# Side-chain replacements in a minibinder for the lactonase YvrE

The target was the sugar lactone lactonase YvrE from Sphingomonas, in a sequence that may represent one domain of the protein. The site comprised several strands and their adjoining loops, and the binder was a 66-residue miniprotein. All structures and binding effects described here, however plausible, were computed rather than measured.

Target sequence: MGLPAEPEQRGRFVLRIDPAGALGVVADGFDQPNGIVFSPDGRTLYVSDTGGALNPEGPREIRAFDVIDGVRLARERHFATLDHGIPDGLTVDNERRVYAATADGAAIWSPAGEPLGIIPTPVTCGNLAFGGRDGRTLFLCATDRVFAIDTMARGWT

Starting binder sequence: MIWIDYPGADSAEVVRDEDGNRVVRLFDEDGEVIKTVSLNPYDEDLIFTSKDQPSPKQNGRVLLVV

In silico complex, binder last:
Amino acid sequence: MGLPAEPEQRGRFVLRIDPAGALGVVADGFDQPNGIVFSPDGRTLYVSDTGGALNPEGPREIRAFDVIDGVRLARERHFATLDHGIPDGLTVDNERRVYAATADGAAIWSPAGEPLGIIPTPVTCGNLAFGGRDGRTLFLCATDRVFAIDTMARGWT
Amino acid sequence: MIWIDYPGADSAEVVRDEDGNRVVRLFDEDGEVIKTVSLNPYDEDLIFTSKDQPSPKQNGRVLLVV
């Protein structure tokens, strides 16, 4: 019985719990929605779709949405696609750059979706976050190790 | 995945309650549970992975990856 515990072919929604505690759907159409992060001004939401982890022809992308009135999503659009691996965990910095944990490390895009480069890791990076004394240390979670890289960028929280 | 706009929520997790139902527990900054929300309406549509980690707070919102 060594198979993975949960199949990953269901998972089509981004859900929201509102200020009254009510649960609802705010986005659909994903194969496997995974990483999620708001832009610093809260007007854009980024969601990764990692369906390509189980199905080679599945999505390996980040989608972006406008956030309307702080509570709804609109104008879904493609933001970025990876040629290799999946865009797992997401974060942003205070200059609105988008970071994704990938098989090759932390991939970075401008707010317009232009690739800015990658911070390589020797093994697959699954999550990432800014931290440290002044918010300029990018922590990269790669299997059972954490790498820390000081950056000129500052995370947003 | 779940976007949480509940006042006072600092973190969240998905757990099973005593009856085996999946729920989201919302915690305040002191780690106290302030709300429990049932996932039953959408339980069959959720993907659960090995990323069952405490969610970060962002701009007053909690984002939970399930």

Each variant carried one replacement in the binder and was compared with the working design, the best obtained up to that point.

## 1. E44D

Binder Glu44, in a loop, only grazed target Arg10. Shortening it to aspartate appeared inconsequential for predicted binding, and the starting design was kept. Asp44 had no steady contact with the target, suggesting that the original one contributed little.

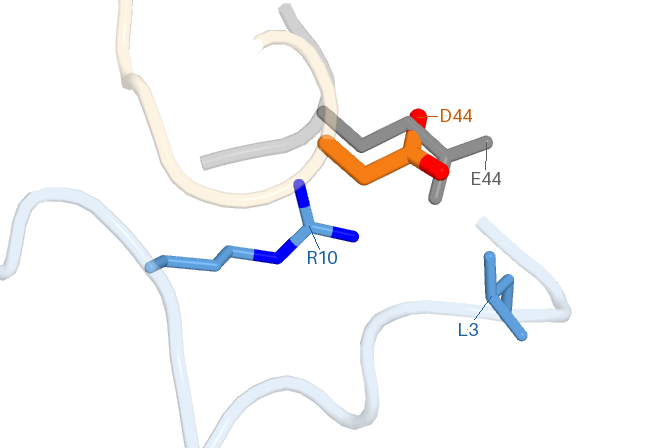
E44D near target Leu3 and Arg10, with the old side chain gray, the new one orange and target residues blue. These views use one predicted model apiece and draw its polar contacts as dashes; the discussion ignores those that don't recur across predictions.

## 2. M1F

Binder Met1 lay against target Val14, Pro33, Asn34, Gly35, Ile36 and Val47, and formed a backbone hydrogen bond with Leu15. With phenylalanine there, predicted affinity fell sharply. Phe1 added a backbone bond to target Phe13 but lost Val14 and Val47, and some contacts elsewhere lapsed. A rigid ring probably could not follow the space filled by flexible methionine.

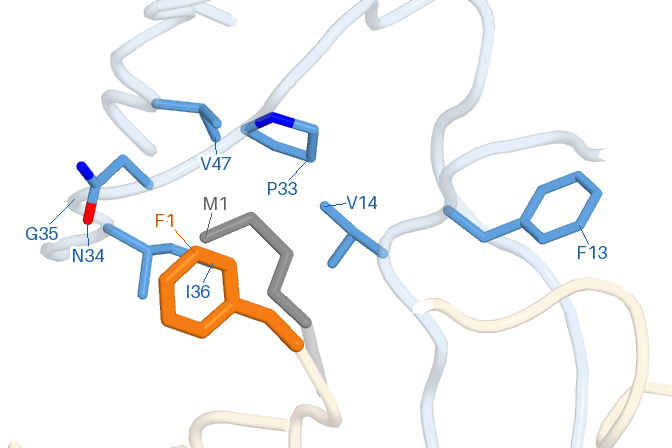
M1F among target Phe13, Val14, Pro33 to Ile36 and Val47.

## 3. D45N

Binder Asp45, in a loop, touched target Phe13 and made a backbone hydrogen bond with Gly11. With asparagine, the computed association was favored, and this variant became the working design. Asn45 hydrogen-bonded to the backbone of target Pro7 and Gly11 and added a backbone-to-backbone bond with Phe13. Unlike a carboxylate, its amide can donate hydrogen bonds to carbonyls, which plausibly suited this target loop.

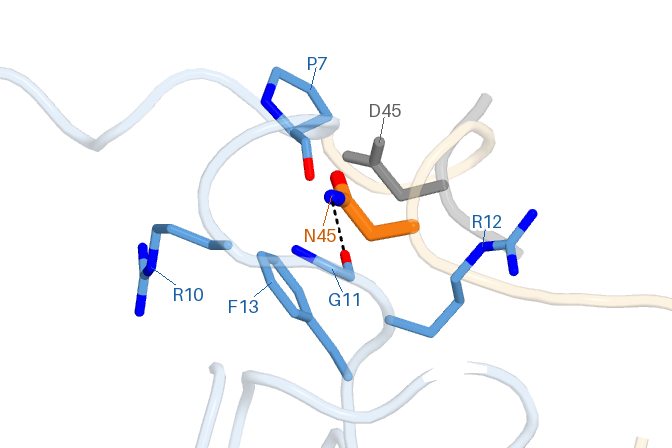
D45N beside target Pro7 and Arg10 to Phe13.

## 4. L39Y

Binder Leu39, also in a loop, rested against target Leu23. Given tyrosine instead, the binder was predicted to bind much less strongly. Tyr39 scarcely reached Leu23, and binder Tyr42 lost its contacts with target Phe13, Leu15 and Leu23. The replacement seemed to disturb a shared hydrophobic cluster.

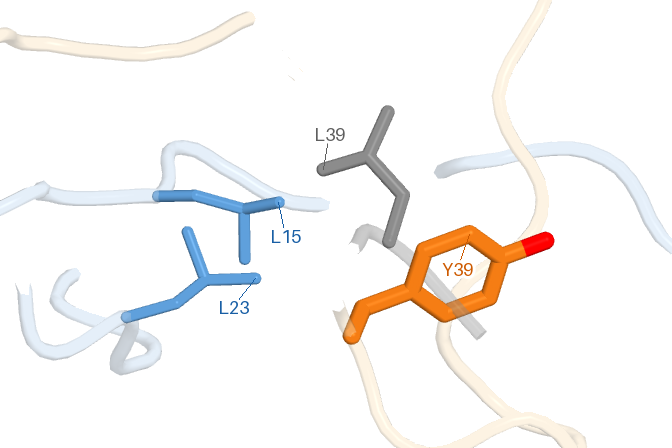
L39Y with target Leu15 and Leu23.

## 5. V65T

Binder Val65, near the C-terminus, brushed target Asn34 and Ile36. The threonine variant was modelled as an equally effective binder and was not adopted. Thr65 touched the same residues just as lightly, as might be expected of a similarly shaped side chain.

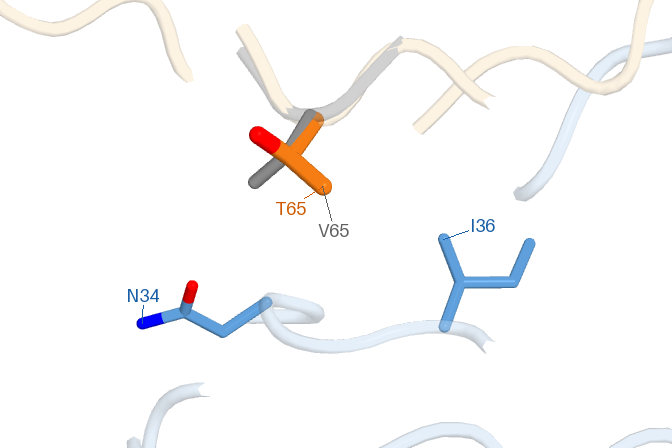
V65T near target Asn34 and Ile36.

## 6. Y42F

Binder Tyr42 sat in a loop against target Phe13, Leu15, Leu23 and Val25. Removing its hydroxyl appeared to leave predicted binding unchanged, and tyrosine was retained. Phe42 kept all these contacts, implying that the ring did the work on this nonpolar patch.

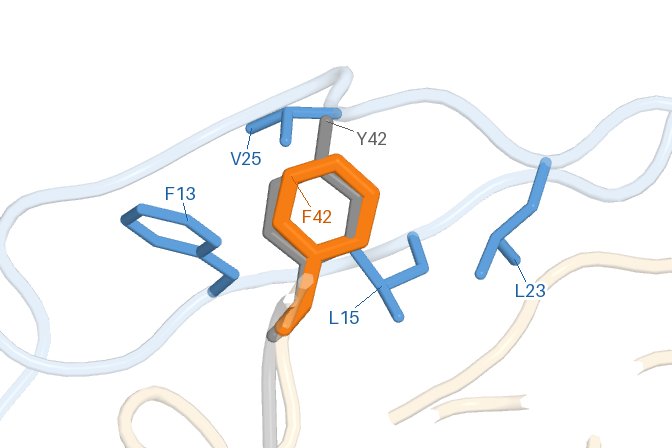
Y42F against target Phe13, Leu15, Leu23 and Val25.

## 7. I4R

Ile4, in the binder's first strand, contacted target Ile17. With arginine in its place, predicted affinity dropped steeply. The variant could not be placed reliably on the target, so its contacts were unknown. A long, charged side chain was presumably ill suited to the hydrophobic surroundings of Ile17.

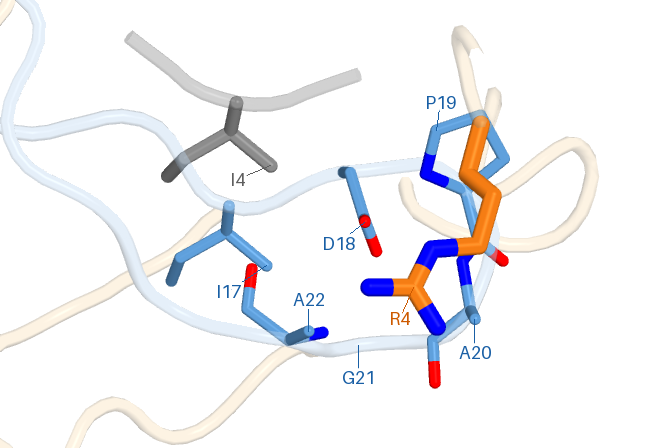
I4R laid onto the working design's pose, beside target Ile17 to Ala22.

## 8. L39A

Binder Leu39, the partner of target Leu23, was next trimmed to alanine. The modelled association was strongly disfavored relative to the working design. Ala39 made no lasting target contact, and although binder Phe48 reached Leu23, binder Tyr42 lost target Phe13 and Leu15. A smaller residue apparently supported the cluster no better than a larger one.

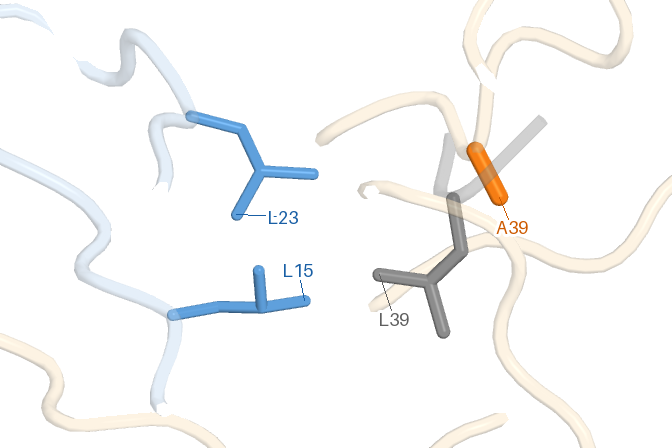
L39A with target Leu15 and Leu23.

## 9. I47W

Binder Ile47, in a loop, lay against target Arg12 and Gln32. With tryptophan, the binder was expected to bind about as strongly, so isoleucine stayed. Trp47 kept those neighbors and reached target Pro33, while binder Asn45 no longer rested on target Pro7. There seemed to be room for bulk but no net reward.

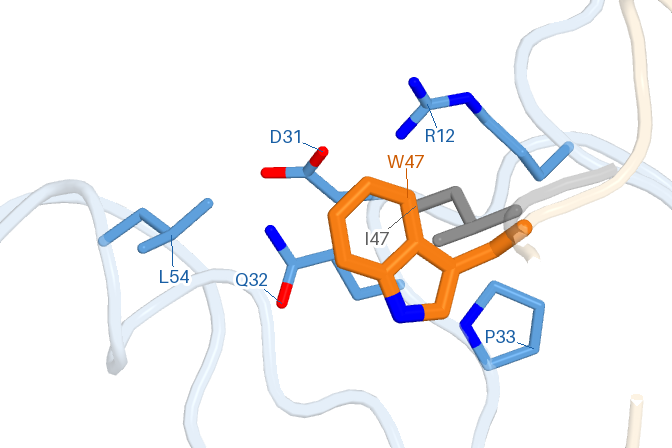
I47W near target Arg12, Asp31 to Pro33 and Leu54.

## 10. L39F

Phenylalanine was then substituted for binder Leu39, beside target Leu23. This variant was a weaker binder in the predictions. Phe39 touched target Leu15 instead of Leu23, and binder Tyr42 again lost target Phe13 and Leu15. Hydrophobicity alone seemed insufficient without leucine's shape.

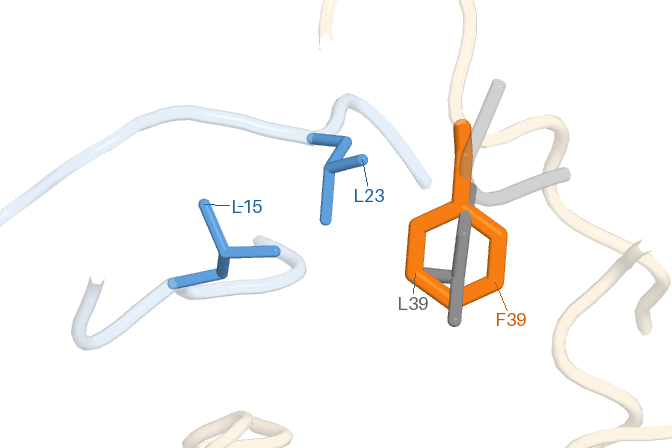
L39F with target Leu15 and Leu23.

## 11. P56F

Pro56, in the binder's fifth strand, had no consistent target contact. Phenylalanine there appeared beneficial to predicted binding, and the variant, which also carried D45N, became the working design. Phe56 settled against target Ile36, while binder Gln58 shifted from target Trp156 to Thr157. The gain probably came from covering more hydrophobic surface, though removing proline may also have eased the strand.

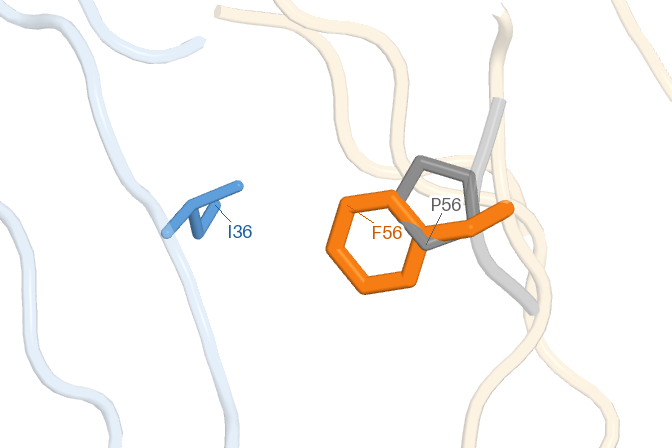
P56F beside target Ile36.

## 12. D5W

Binder Asp5, just beyond the first strand, formed a salt bridge with target Arg16, touched Pro19 and made a backbone hydrogen bond with Ile17. With tryptophan, computed affinity fell markedly. Trp5 kept only the backbone bond, and binder Arg61 lost its hydrogen bond to target Gly70. Loss of the charge pair was a likely cause.

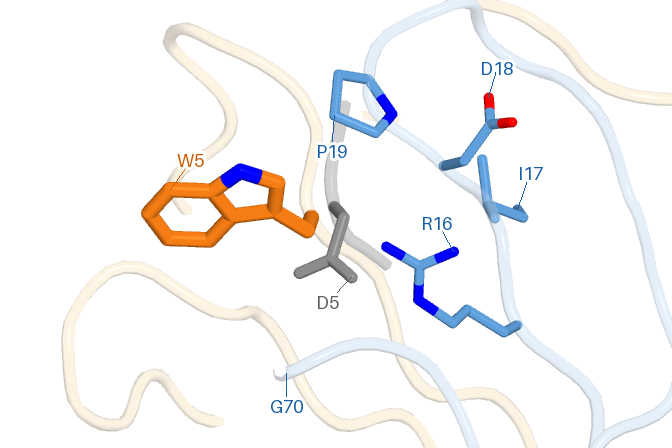
D5W near target Arg16 to Pro19 and Gly70.

## 13. V65T

Threonine was tried again at binder Val65, which now rested against target Asn34. The predicted association was on par with the working design, and valine remained. Thr65 met Asn34 only lightly, suggesting that close contact here mattered little.

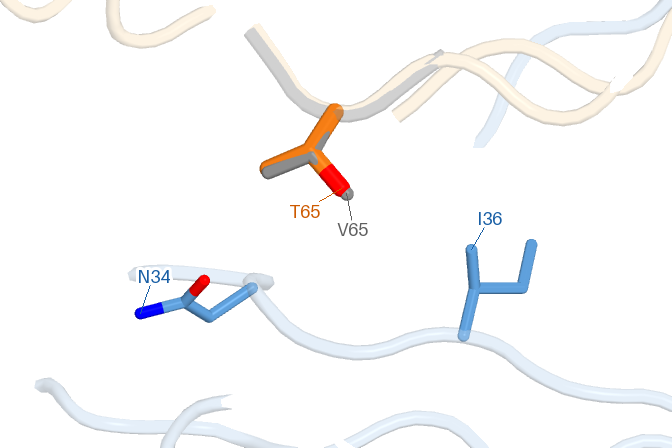
V65T in the later working design, near target Asn34 and Ile36.

## 14. R61K

Arg61, in the binder's sixth strand, lay along target Phe38 and hydrogen-bonded to the backbone of Gly70. With lysine, the binder was predicted to bind about as strongly, and arginine was kept. Lys61 preserved the Phe38 contact without the hydrogen bond, which therefore seemed dispensable.

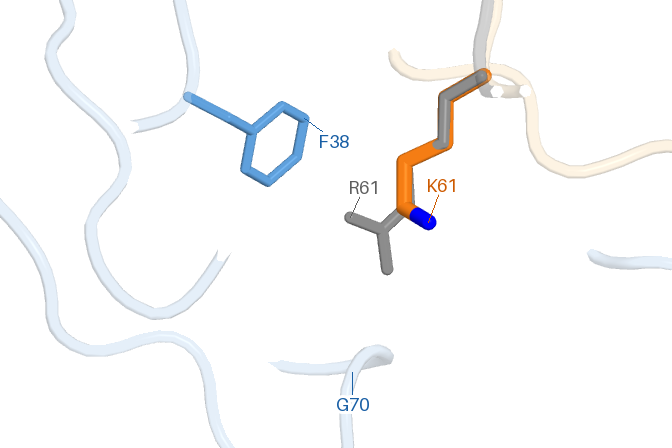
R61K with target Phe38 and Gly70.

## 15. L63Y

Leu63, in the same binder strand, contacted target Ile36 and Phe38. The tyrosine variant was computed to be a comparable binder and was not carried forward. Tyr63 kept those contacts. Binder Gln58 moved its hydrogen bond from the backbone of target Phe38 to that of Ile36, and gains around binder Met1 may have offset losses around Trp3.

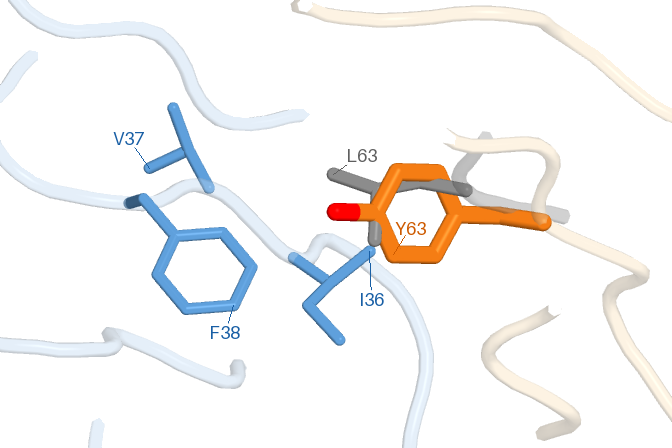
L63Y against target Ile36, Val37 and Phe38.

## 16. D5L

Binder Asp5, the salt-bridge partner of target Arg16, was next replaced by leucine. This appeared highly detrimental to predicted binding. Leu5 touched target Arg16, Asp18, Pro19 and Val71 and kept the backbone bond to Ile17, but could not pair with the arginine's charge. Together with D5W, this suggested that nonpolar contact was no substitute for the salt bridge.

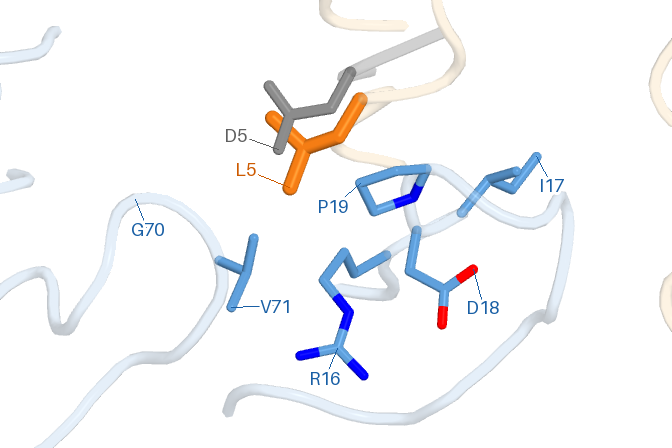
D5L near target Arg16 to Pro19, Gly70 and Val71.

## 17. L46M

Binder Leu46, in a loop, leaned on target Leu15. With methionine, predicted affinity held steady, and leucine was retained. Met46 kept that contact and also reached target Phe13, so either aliphatic side chain seemed adequate.

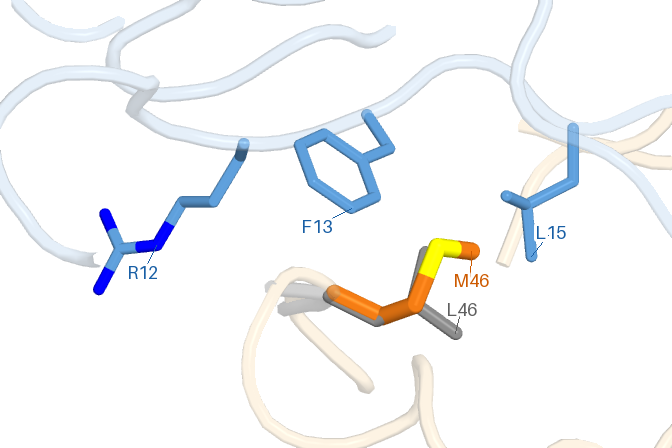
L46M near target Arg12, Phe13 and Leu15.

## 18. Q58H

Gln58, in the binder's fifth strand, hydrogen-bonded to the backbone of target Phe38 and touched Phe38 and Thr157. With histidine, the modelled association was disfavored. His58 kept these interactions and added target Val37 and Trp156, while binder Val65 lost target Asn34. The contacts did not readily explain the decline.

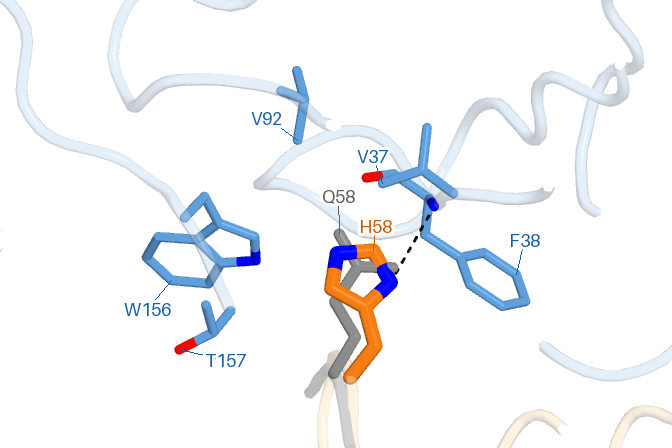
Q58H among target Val37, Phe38, Val92, Trp156 and Thr157.

## 19. L39K

Binder Leu39, adjoining target Leu23, was replaced by lysine. The binder was then expected to bind less strongly. Lys39 made only glancing contact with Leu23, and binder Tyr42 lost target Phe13, Leu15 and Leu23. Every replacement at this position had loosened Tyr42, suggesting that leucine helped hold that ring in place.

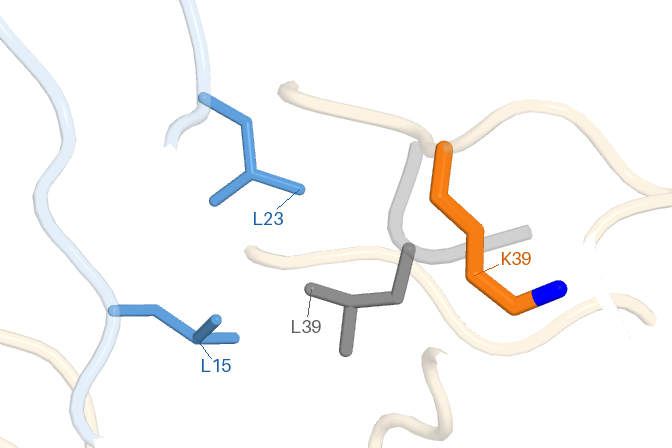
L39K with target Leu15 and Leu23.

## The final design and what the target favors

The best design combined D45N and P56F. It was predicted to bind far better than the starting design, and its interface was modelled with confidence.

Final binder sequence: MIWIDYPGADSAEVVRDEDGNRVVRLFDEDGEVIKTVSLNPYDENLIFTSKDQPSFKQNGRVLLVV

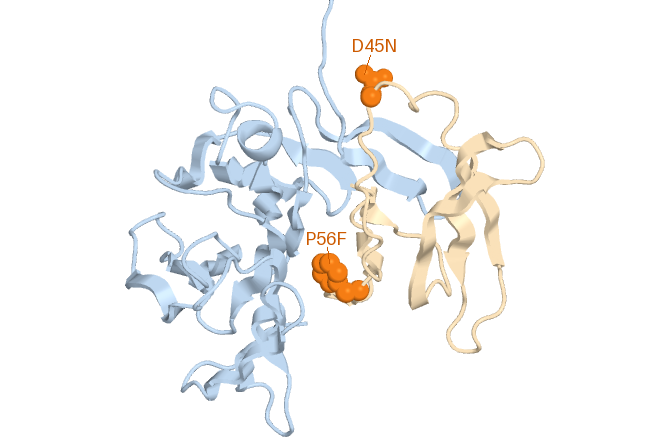
The final complex, with the target pale blue, the binder pale orange and the side chains that differ from the start as orange spheres.

The predictions favored a binder whose N-terminal segment paired through its backbone with target Leu15 and Ile17. Along that segment, they favored flexible methionine at binder position 1, hydrophobic isoleucine at 4 against target Ile17, and aspartate at 5 opposite target Arg16. Binder Trp3 made broad contacts, including target Phe38, but was never varied.

On the patch formed by target Phe13, Leu15, Leu23 and Val25, the models preferred leucine at binder position 39 and accepted either tyrosine or phenylalanine at 42. They also favored a neutral amide at 45 facing the target's loop backbone, phenylalanine at 56 against target Ile36, and glutamine over histidine at 58. Binder positions 44, 46, 47, 61, 63 and 65 tolerated the replacements tried without predicted gain.

The changes to avoid, by these predictions, were a rigid ring at binder position 1, a long charged residue at 4, a hydrophobic residue in place of the acid at 5, and a smaller, aromatic or charged residue at 39. Additional contacts alone did not reliably improve predicted binding.